# Fitting a minibinder to the helices and loops of an ascorbate-specific EIIA protein

The site on this target, the EIIA component of the ascorbate-specific PTS system from Lactobacillales, posed a problem of mixed chemistry. Greasy side chains lay among histidines and charged groups, across both helices and loops, and a 67-residue minibinder had to cover the former without stranding the latter. All structures and outcomes here came from computational prediction, and real binding may differ.

Target sequence: MIQDILEDEHIILQADANDWQDLIQIVSQPLIKDETITQQYVQAMIQSVNDFGPYIVIGKHLALAHARPEDGANKLGLSVATVKDPVRFGNTENDPVKIIFCLSAIDSFSHLNIMKYLVQLINDEEKTKQLDEVTTIEDFKKILLNG

Starting binder: MKLKSKKKRKKKLKELKKILGKKYDEFYEKALNAESIDEGFDILNEMAEKGYDDFDDFNLFVKVLIN

Structure prediction before any mutation:
């Protein structure tokens, strides 16, 4: 369950990001600080967008940043950021991004479980709107985990 | 939970088969015939259990099955 891996320190509300590369760096910082991922992992995520386009934009206004475990994922982790100003990644169907998750998954089963949850979130437009609007971590967690 | 258009999924699966080839032959028809998001995730879980878990390939299947 994401409540077991999503700590208060992993939630960044109303981030002030200059562009999509900056946003990936911002959402990654909590996981770098607790050694869940390395700077190499962050660069791999950015490089994947450059090489393969904005594949990480997985639904309307929502992105999931991740890379291969061998790129620098040390343990299972999840962080999330909402943005002060929505950020374009270049996905014409789903831009601009308002919420971005950063996932460190060390195996396919952990990856799949979190993806399943995030897909359900994408399909809940009211919950997504509420998450974008909250200003406290406590309220963010209540909305995200209630469902 | 409902999956989106089967017609769009069929097109995406044909494109995916061109990229990934016969390695995933066991799963293309299953993915086309899935009727719910839960069934889509059951197929992905079976892929992982059987060792079909290349990270990039797996993510392409997720995109097709969930979209």
């Amino acid at each position: 369950m994401i409540q077991d891996i999503l700590e208060d320190e992993h939630i960044i509300l109303q981030a002030d990001a200059n562009d999509w590369q900056d946003l990936i760096q911002i959402v990654s910082q909590p996981l770098i600080k607790d050694e869940t991922i390395t700077q190499q992992y962050v660069q791999a995520m950015i490089q994947s967008v450059n090489d393969f386009g904005p594949y990480i934009v997985i639904g309307k206004h929502l992105a999931l940043a991740h890379a291969r475990p061998e790129d620098g994922a040390n343990k299972l982790g999840l962080s999330v950021a909402t943005v002060k100003d929505p950020v374009r990644f270049g996905n014409t169907e789903n831009d601009p991004v308002k919420i971005i998750f950063c996932l460190s998954a060390i195996d396919s089963f952990s990856h799949l479980n979190i993806m399943k949850y995030l897909v359900q979130l994408i399909n809940d437009e009211e919950k997504t709107k509420q998450l974008d609007e909250v200003t406290t971590i406590e309220d963010f967690k209540k909305i995200l985990l209630n469902g | 939970m409902k999956l989106k258009s089967k017609k769009k999924r069929k097109k995406k699966l044909k494109e995916l088969k061109k990229i990934l080839g016969k390695k995933y032959d066991e799963f293309y028809e299953k993915a086309l015939n899935a009727e719910s998001i839960d069934e889509g995730f059951d197929i992905l879980n079976e892929m992982a259990e059987k060792g079909y878990d290349d990270f990039d390939d797996f993510n392409l299947f997720v995109k097709v099955l969930i979209n």

Each step altered the best design so far, called the template, and was compared with it.

## The binder's third and fourth helices

The first step was L44V, in helix 3 of a starting binder that could not be placed reliably on the target. The change did essentially nothing to predicted binding and was dropped. The placement remained uncertain, leaving no contacts to interpret.

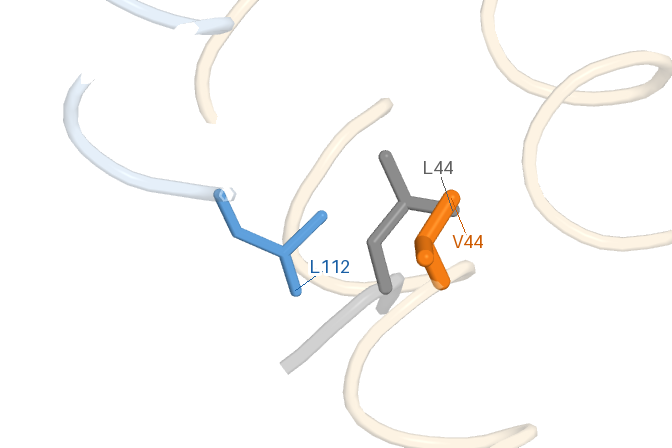
L44V near target Leu112, with the old side chain gray, the new one orange and target residues blue. Each close-up shows one of several predicted models, with close polar atoms joined by dashes; the text goes by what most predictions agree on, which may be fewer bonds.

Step 2 combined F55Y and K63L in helix 4, where neither old residue had assignable contacts. Introducing them raised the predicted affinity greatly, and this design became the template. Binder Tyr55 settled against target Pro69, Ala105, Asp107, Ser108 and His111, hydrogen bonding to the backbone of Asp107 and Ser108. Binder Leu63 lay against Ile58 and the target's own Tyr55. Leucine plausibly suited that nonpolar patch better than charged lysine, but the step could not separate the two changes.

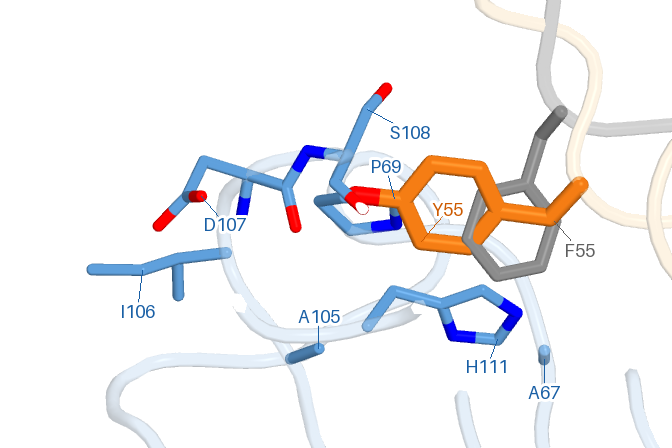
F55Y with target Pro69, Ala105, Asp107, Ser108 and His111.

Step 3 paired D56E with L63P. Binder Asp56 had formed a salt bridge with target Arg68, and Leu63 had covered target Tyr55 and Ile58. The variant's predicted affinity decreased, and it was discarded. The glutamate touched Arg68 without the bridge, and the proline only grazed the target's tyrosine, though binder Lys12 gained a bridge to target Glu93. Proline, lacking a backbone NH, may also have disturbed the helix.

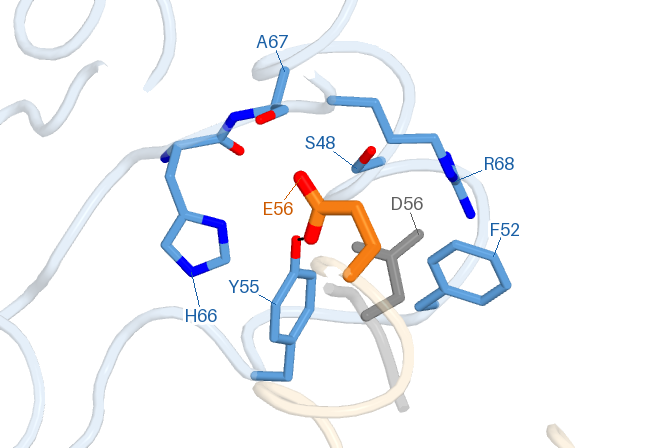
D56E with target Tyr55, His66 and Arg68.

Step 4 made K12R in helix 1, where the lysine had no lasting target contact. The modelled hold became looser, so lysine stayed. The arginine formed a salt bridge with target Glu93, while binder Tyr55 lost its packing against target Ser108. An outlying ion pair, probably exposed to water, seemed to be worth little.

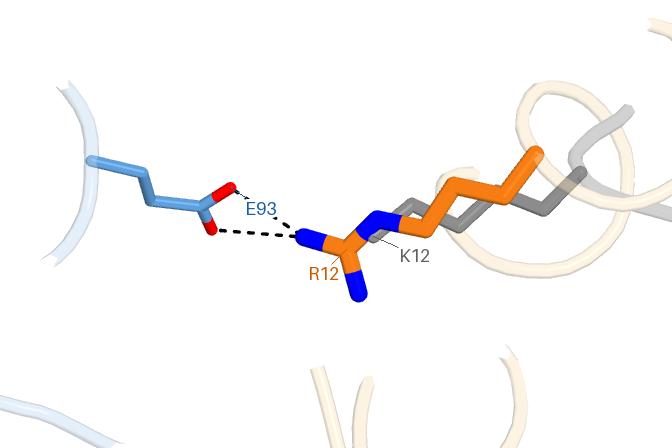
K12R with target Glu93.

## Around target Val119 and the neighbouring loops

Step 5 was I37F, replacing a helix 3 isoleucine that rested on target Val119. The variant showed greatly reduced binding in the prediction and was dropped. It no longer had a dependable placement, perhaps because the ring was too bulky for this spot.

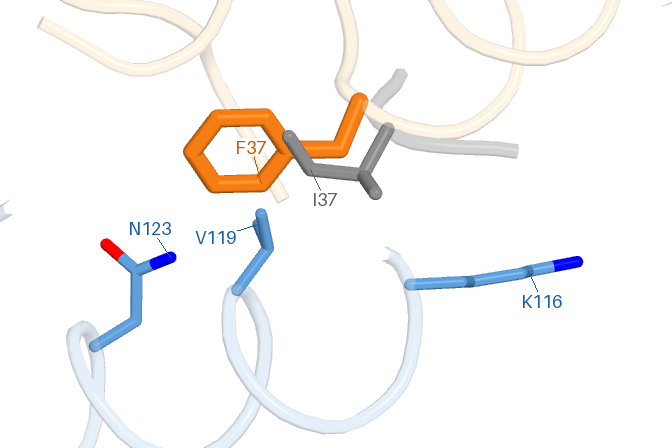
I37F with target Lys116, Val119 and Asn123.

Step 6 combined N45K and Y55H. Binder Asn45 had only brushed target Phe109 and Leu112, while binder Tyr55 had occupied the pocket between target Pro69 and His111. The predicted effect was to reduce binding, and neither change was kept. The lysine made no closer contact, and the histidine lay instead against target His66, Ala67 and Arg68. A smaller, more polar ring may have filled the pocket poorly.

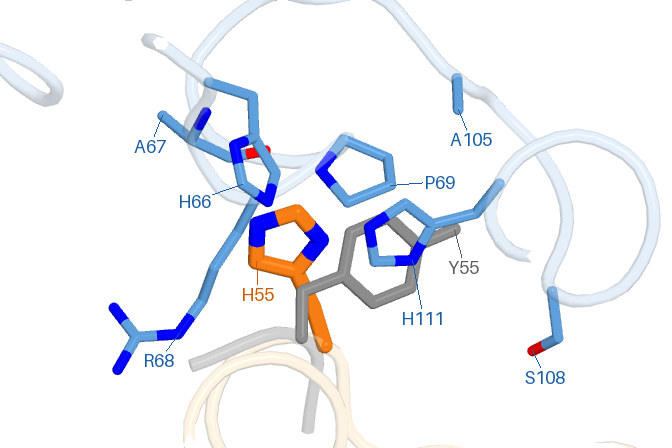
Y55H with target His66, Ala67, Arg68, Pro69 and His111.

Step 7 tried I37L, again at the binder's contact with target Val119. Introducing it lowered the computed affinity, so isoleucine remained. The leucine reached target Lys116 and Gln120 as well as Val119, but binder Tyr55 lost its backbone hydrogen bonds and leaned toward target Ala67 and Arg68. Isoleucine's shape seemed to matter for seating the whole binder.

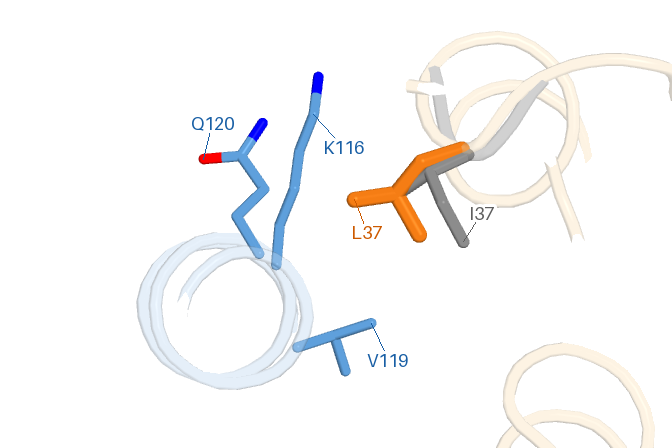
I37L with target Lys116, Val119 and Gln120.

Step 8, L63G, removed the side chain covering target Tyr55 and Ile58. Predicted affinity decreased sharply, and the leucine was retained. Glycine made no lasting contact, and hydrogen bonds from binder Tyr55 to target Ser108 and from binder Asn59 to target His111 disappeared. Lost nonpolar burial and a floppier helix probably both contributed.

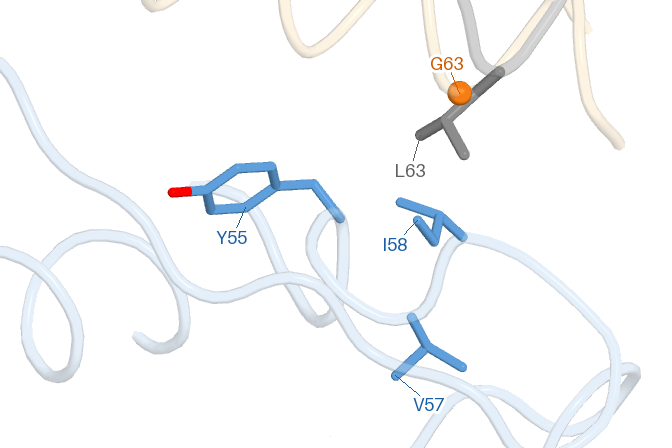
L63G with target Tyr55, Val57 and Ile58.

## Target Phe109 and the pocket beside Ser108

Step 9 made N45F, where the binder's asparagine had scarcely reached target Phe109 and Leu112. The predicted hold was tighter, and the variant became the template. The ring packed against both residues and target Asn113, while binder Asp38 gained a hydrogen bond to target Gln120 as binder Met1 left it. The phenylalanine apparently covered greasy surface that asparagine and lysine had left open.

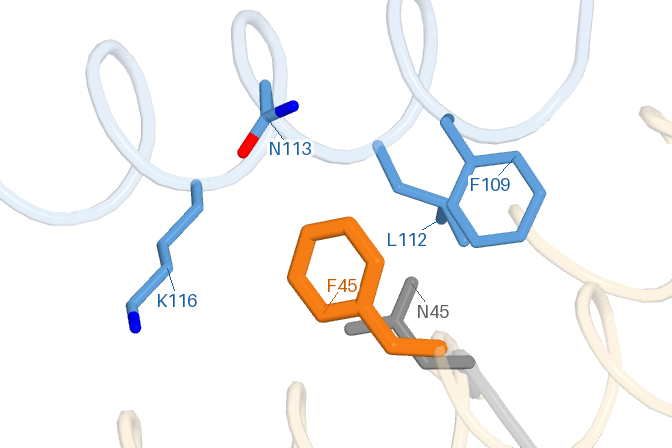
N45F with target Phe109, Leu112, Asn113 and Lys116.

Step 10 joined E49Y to Y55G. Binder Glu49 had leaned on target Phe109, and binder Tyr55 had contacted target Pro69, Asp107, Ser108 and His111. The variant showed reduced binding in the model and was discarded. Both new residues made only glancing contact, the binder shifted, and its Asn59 lost hydrogen bonds to target His66 and His111. Emptying the pocket was the likelier cause, though this was not isolated.

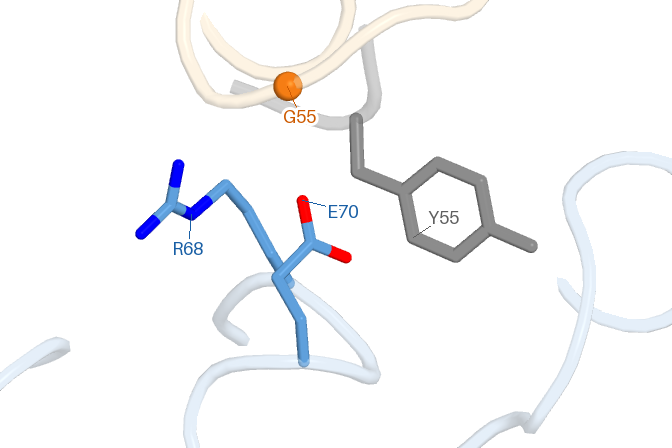
Y55G with target Arg68 and Glu70, the old binder superimposed on the new pose.

Step 11 combined L63Y and I66Y, at binder residues that had rested on target Tyr55 and Val119, respectively. Their predicted effect was to reduce binding, leaving the template as it was. The new rings merely skimmed target Tyr55 and Ile58, and binder Asn59 lost its bond to target His111. One or both tyrosines probably fitted less well than the compact aliphatic side chains.

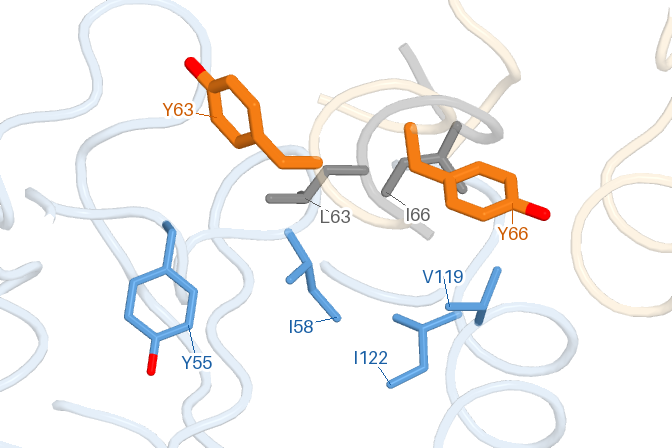
L63Y and I66Y with target Tyr55, Ile58, Val119 and Ile122.

Step 12 paired N33E with Y55F. Binder Asn33, in helix 2, had no lasting target contact, whereas binder Tyr55 sat in its pocket, bonded to the target backbone. Introducing the pair raised the predicted affinity, and both were carried forward. Glu33 stayed clear of the target. The restored Phe55 packed against target Pro69, Ala105, Asp107, Ser108 and His111, and the backbone of binder Tyr52 gained a hydrogen bond to Ser108. Neither change could be credited alone, but the hydroxyl appeared dispensable, hinting that K63L had mattered more in step 2.

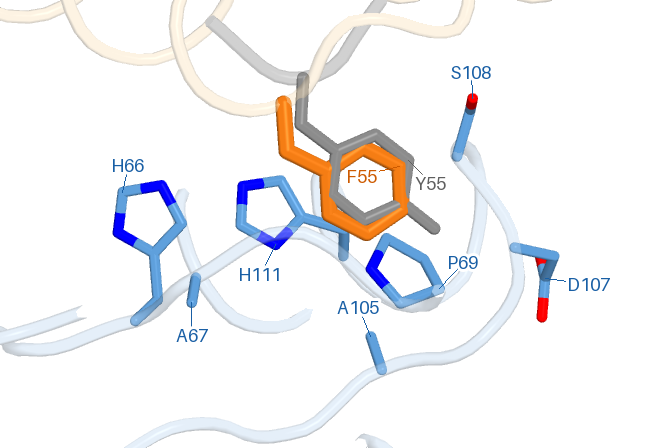
Y55F with target Pro69, Ala105, Asp107, Ser108 and His111.

Step 13 was A48I, enlarging a helix 3 alanine that lay against target Phe109. Predicted affinity decreased steeply, and alanine stayed. The isoleucine met target Ser108 and Leu112 instead, while binder Phe41, Glu49 and Tyr52 lost their respective contacts with target Val119, Phe109 and Ser108. The branched side chain probably wedged the surfaces apart.

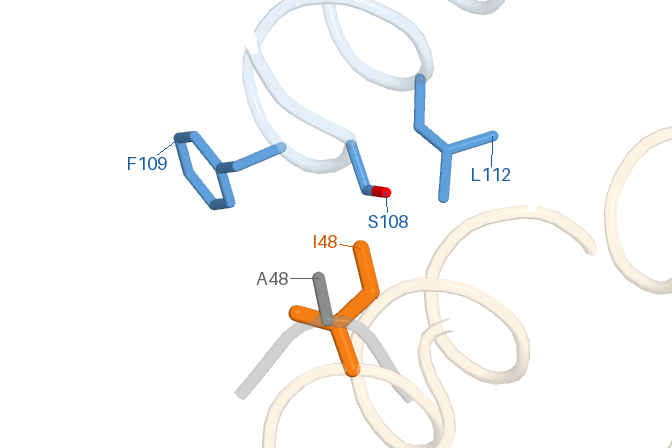
A48I with target Ser108, Phe109 and Leu112.

Step 14 combined A48S, at the same Phe109 contact, with F55W in the pocket beside target Pro69 and His111. The computed hold was looser, and both were dropped. The serine only brushed target Ser108 and Leu112. The tryptophan kept the pocket contacts, added target Arg68 and hydrogen bonded to Ser108, but binder Tyr52 lost its own bond there. Either serine's polarity or the indole's bulk could have been responsible.

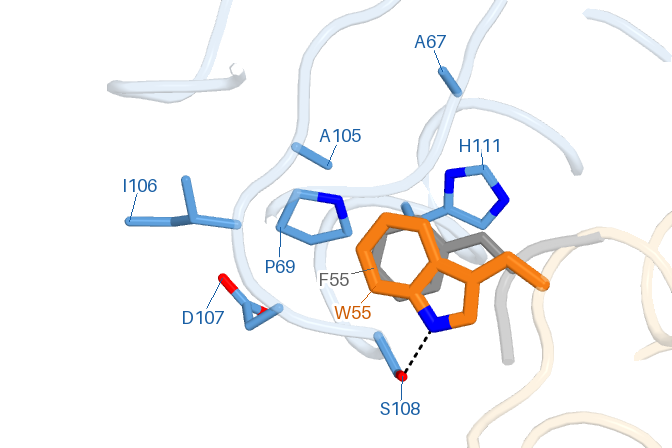
F55W with target Pro69, Ala105, Asp107, Ser108 and His111.

## Around target Met115 and His66

Step 15 made K8Y and N67F. Binder Lys8 had no lasting target contact, and the terminal Asn67 just reached target Glu93. The variant showed much weaker predicted binding and was discarded. Tyr8 also stayed off the target, while Phe67 packed against target Ile58, Met115 and Val119. Binder Ile37 lost Val119, and binder Asp38 lost its salt bridge to target Lys116, so the new ring may have displaced better contacts.

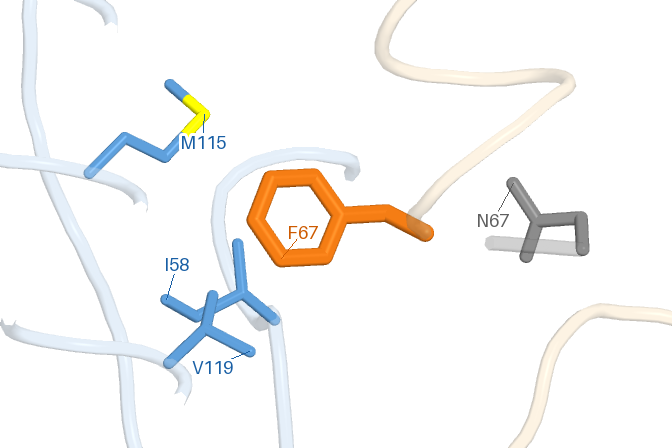
N67F with target Ile58, Met115 and Val119, the old binder superimposed on the new pose.

Step 16 joined F41A to F55H. Binder Phe41 had covered target Met115, Lys116 and Val119, and Phe55 had filled the pocket beside target His111. The predicted effect was to reduce binding severely, and the template stood. No reliable placement survived, probably because much nonpolar contact vanished at once, though each change's share was unknown.

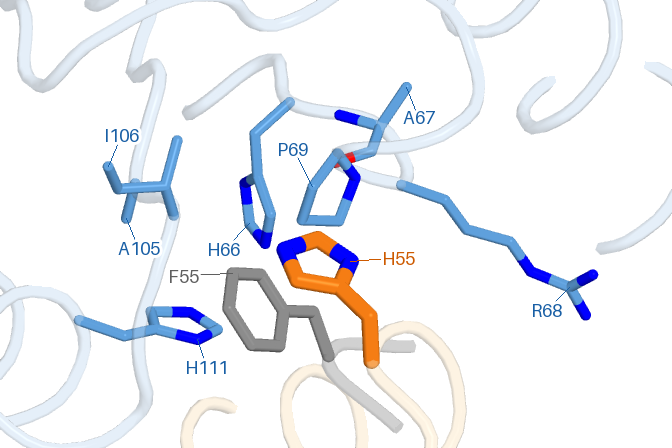
F55H with target His66, Arg68, Pro69, Ala105 and His111.

Step 17 was N59F, replacing a helix 4 asparagine that hydrogen bonded to target His66 and His111 and touched Met115. Introducing it raised the predicted affinity, making this the template. The ring gave up those bonds and nestled among target Tyr55, Ile56, Ile58, His66 and Met115, while binder Val62 lost touch with Met115. Burying this largely hydrophobic hollow seemed to outweigh pairing with the histidines.

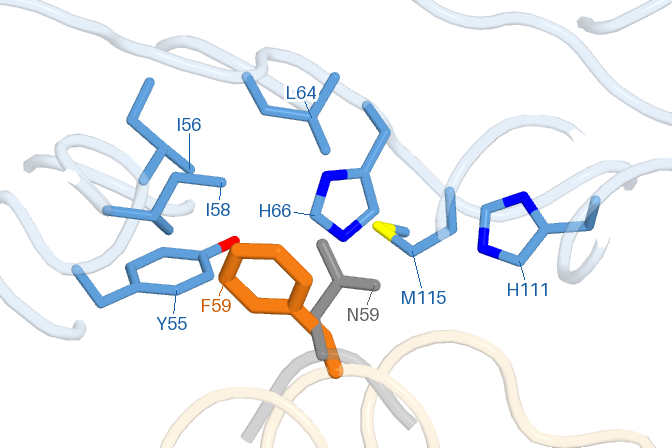
N59F with target Tyr55, Ile56, Ile58, His66, His111 and Met115.

## The polar rim at target Arg68 and Asn113

Step 18 tried D56E alone, at the binder's salt bridge with target Arg68. Predicted affinity was maintained, and the change was not adopted. The glutamate still touched Arg68 but traded the bridge for hydrogen bonds to target Tyr55 and His66, apparently an even exchange. That pointed to proline as the problem in step 3, albeit on a different template.

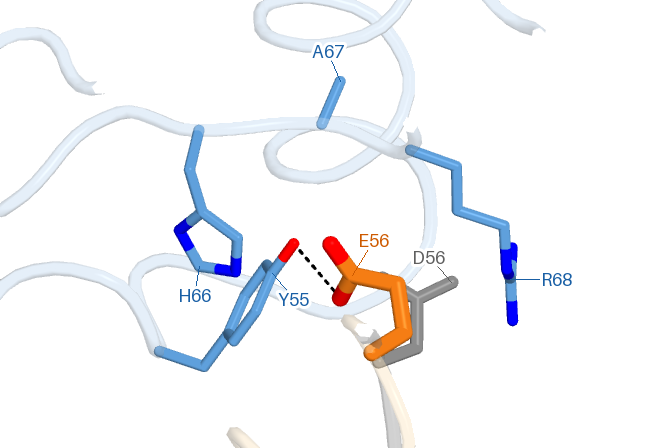
D56E with target Tyr55, His66 and Arg68.

Step 19 made F45Y, where the binder's ring lay on target Phe109, Leu112 and Asn113. The modelled hold was neither tighter nor looser, so phenylalanine stayed. Tyrosine preserved the packing and added a hydrogen bond to Asn113, while binder Asp38 lost its bond to target Gln120. The shared ring seemed to be what counted.

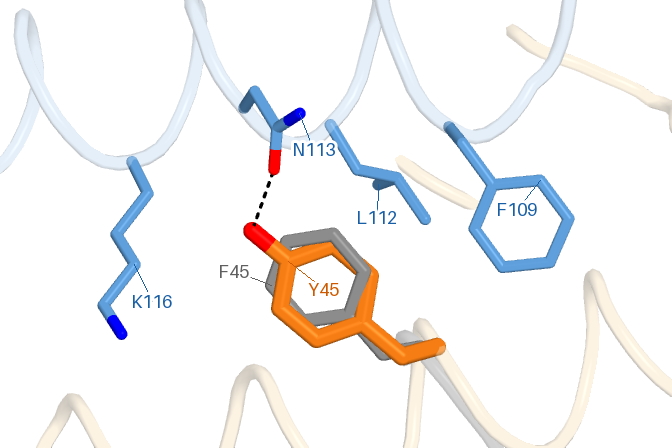
F45Y with target Phe109, Leu112, Asn113 and Lys116.

## What the target favored

The best design came from step 17 and carried N33E, N45F, N59F and K63L, with position 55 back at its original phenylalanine. It was predicted to bind far better than the start, through a confidently modelled interface.

Final binder: MKLKSKKKRKKKLKELKKILGKKYDEFYEKALEAESIDEGFDILFEMAEKGYDDFDDFFLFVLVLIN

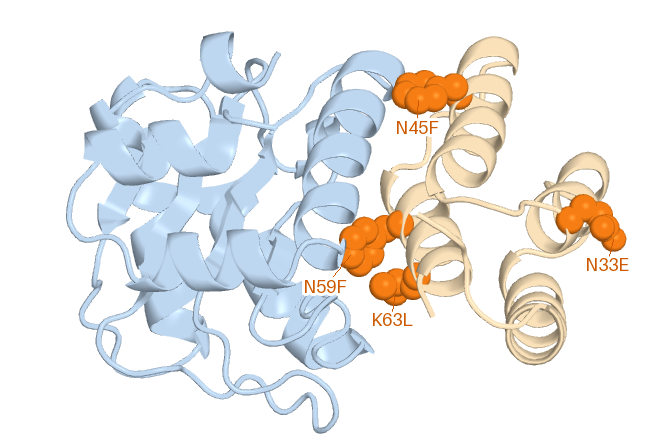
The final complex, with the target pale blue, the binder pale orange and side chains that differ from the start as orange spheres.

The predictions favored a hydrophobic face built from binder helices 3 and 4. On helix 3, that meant isoleucine at 37 against target Val119, phenylalanine or tyrosine at 45 over target Phe109 and Leu112, and a small alanine at 48. Binder Phe41 and Leu44 completed this surface, though their individual worth was not established. On helix 4, they favored a six-membered aromatic ring at 55 between target Pro69 and His111, phenylalanine at 59 beside target Ile56 and Met115, and leucine at 63 on target Tyr55 and Ile58. At the rim, binder Asp38 paired with target Lys116, and binder Asp54 and Asp56 with target Arg68, although glutamate served equally at 56.

The predictions disfavored leucine or phenylalanine at binder position 37, branched bulk at 48, glycine at 63 and arginine at 12. Designs with histidine, glycine or tryptophan at 55, proline or tyrosine at 63, or rings at 66 or 67 also fared worse, always alongside another change. Extra hydrogen bonds and salt bridges did not by themselves improve predicted binding, whereas nonpolar side chains that filled open surface without unseating the binder did.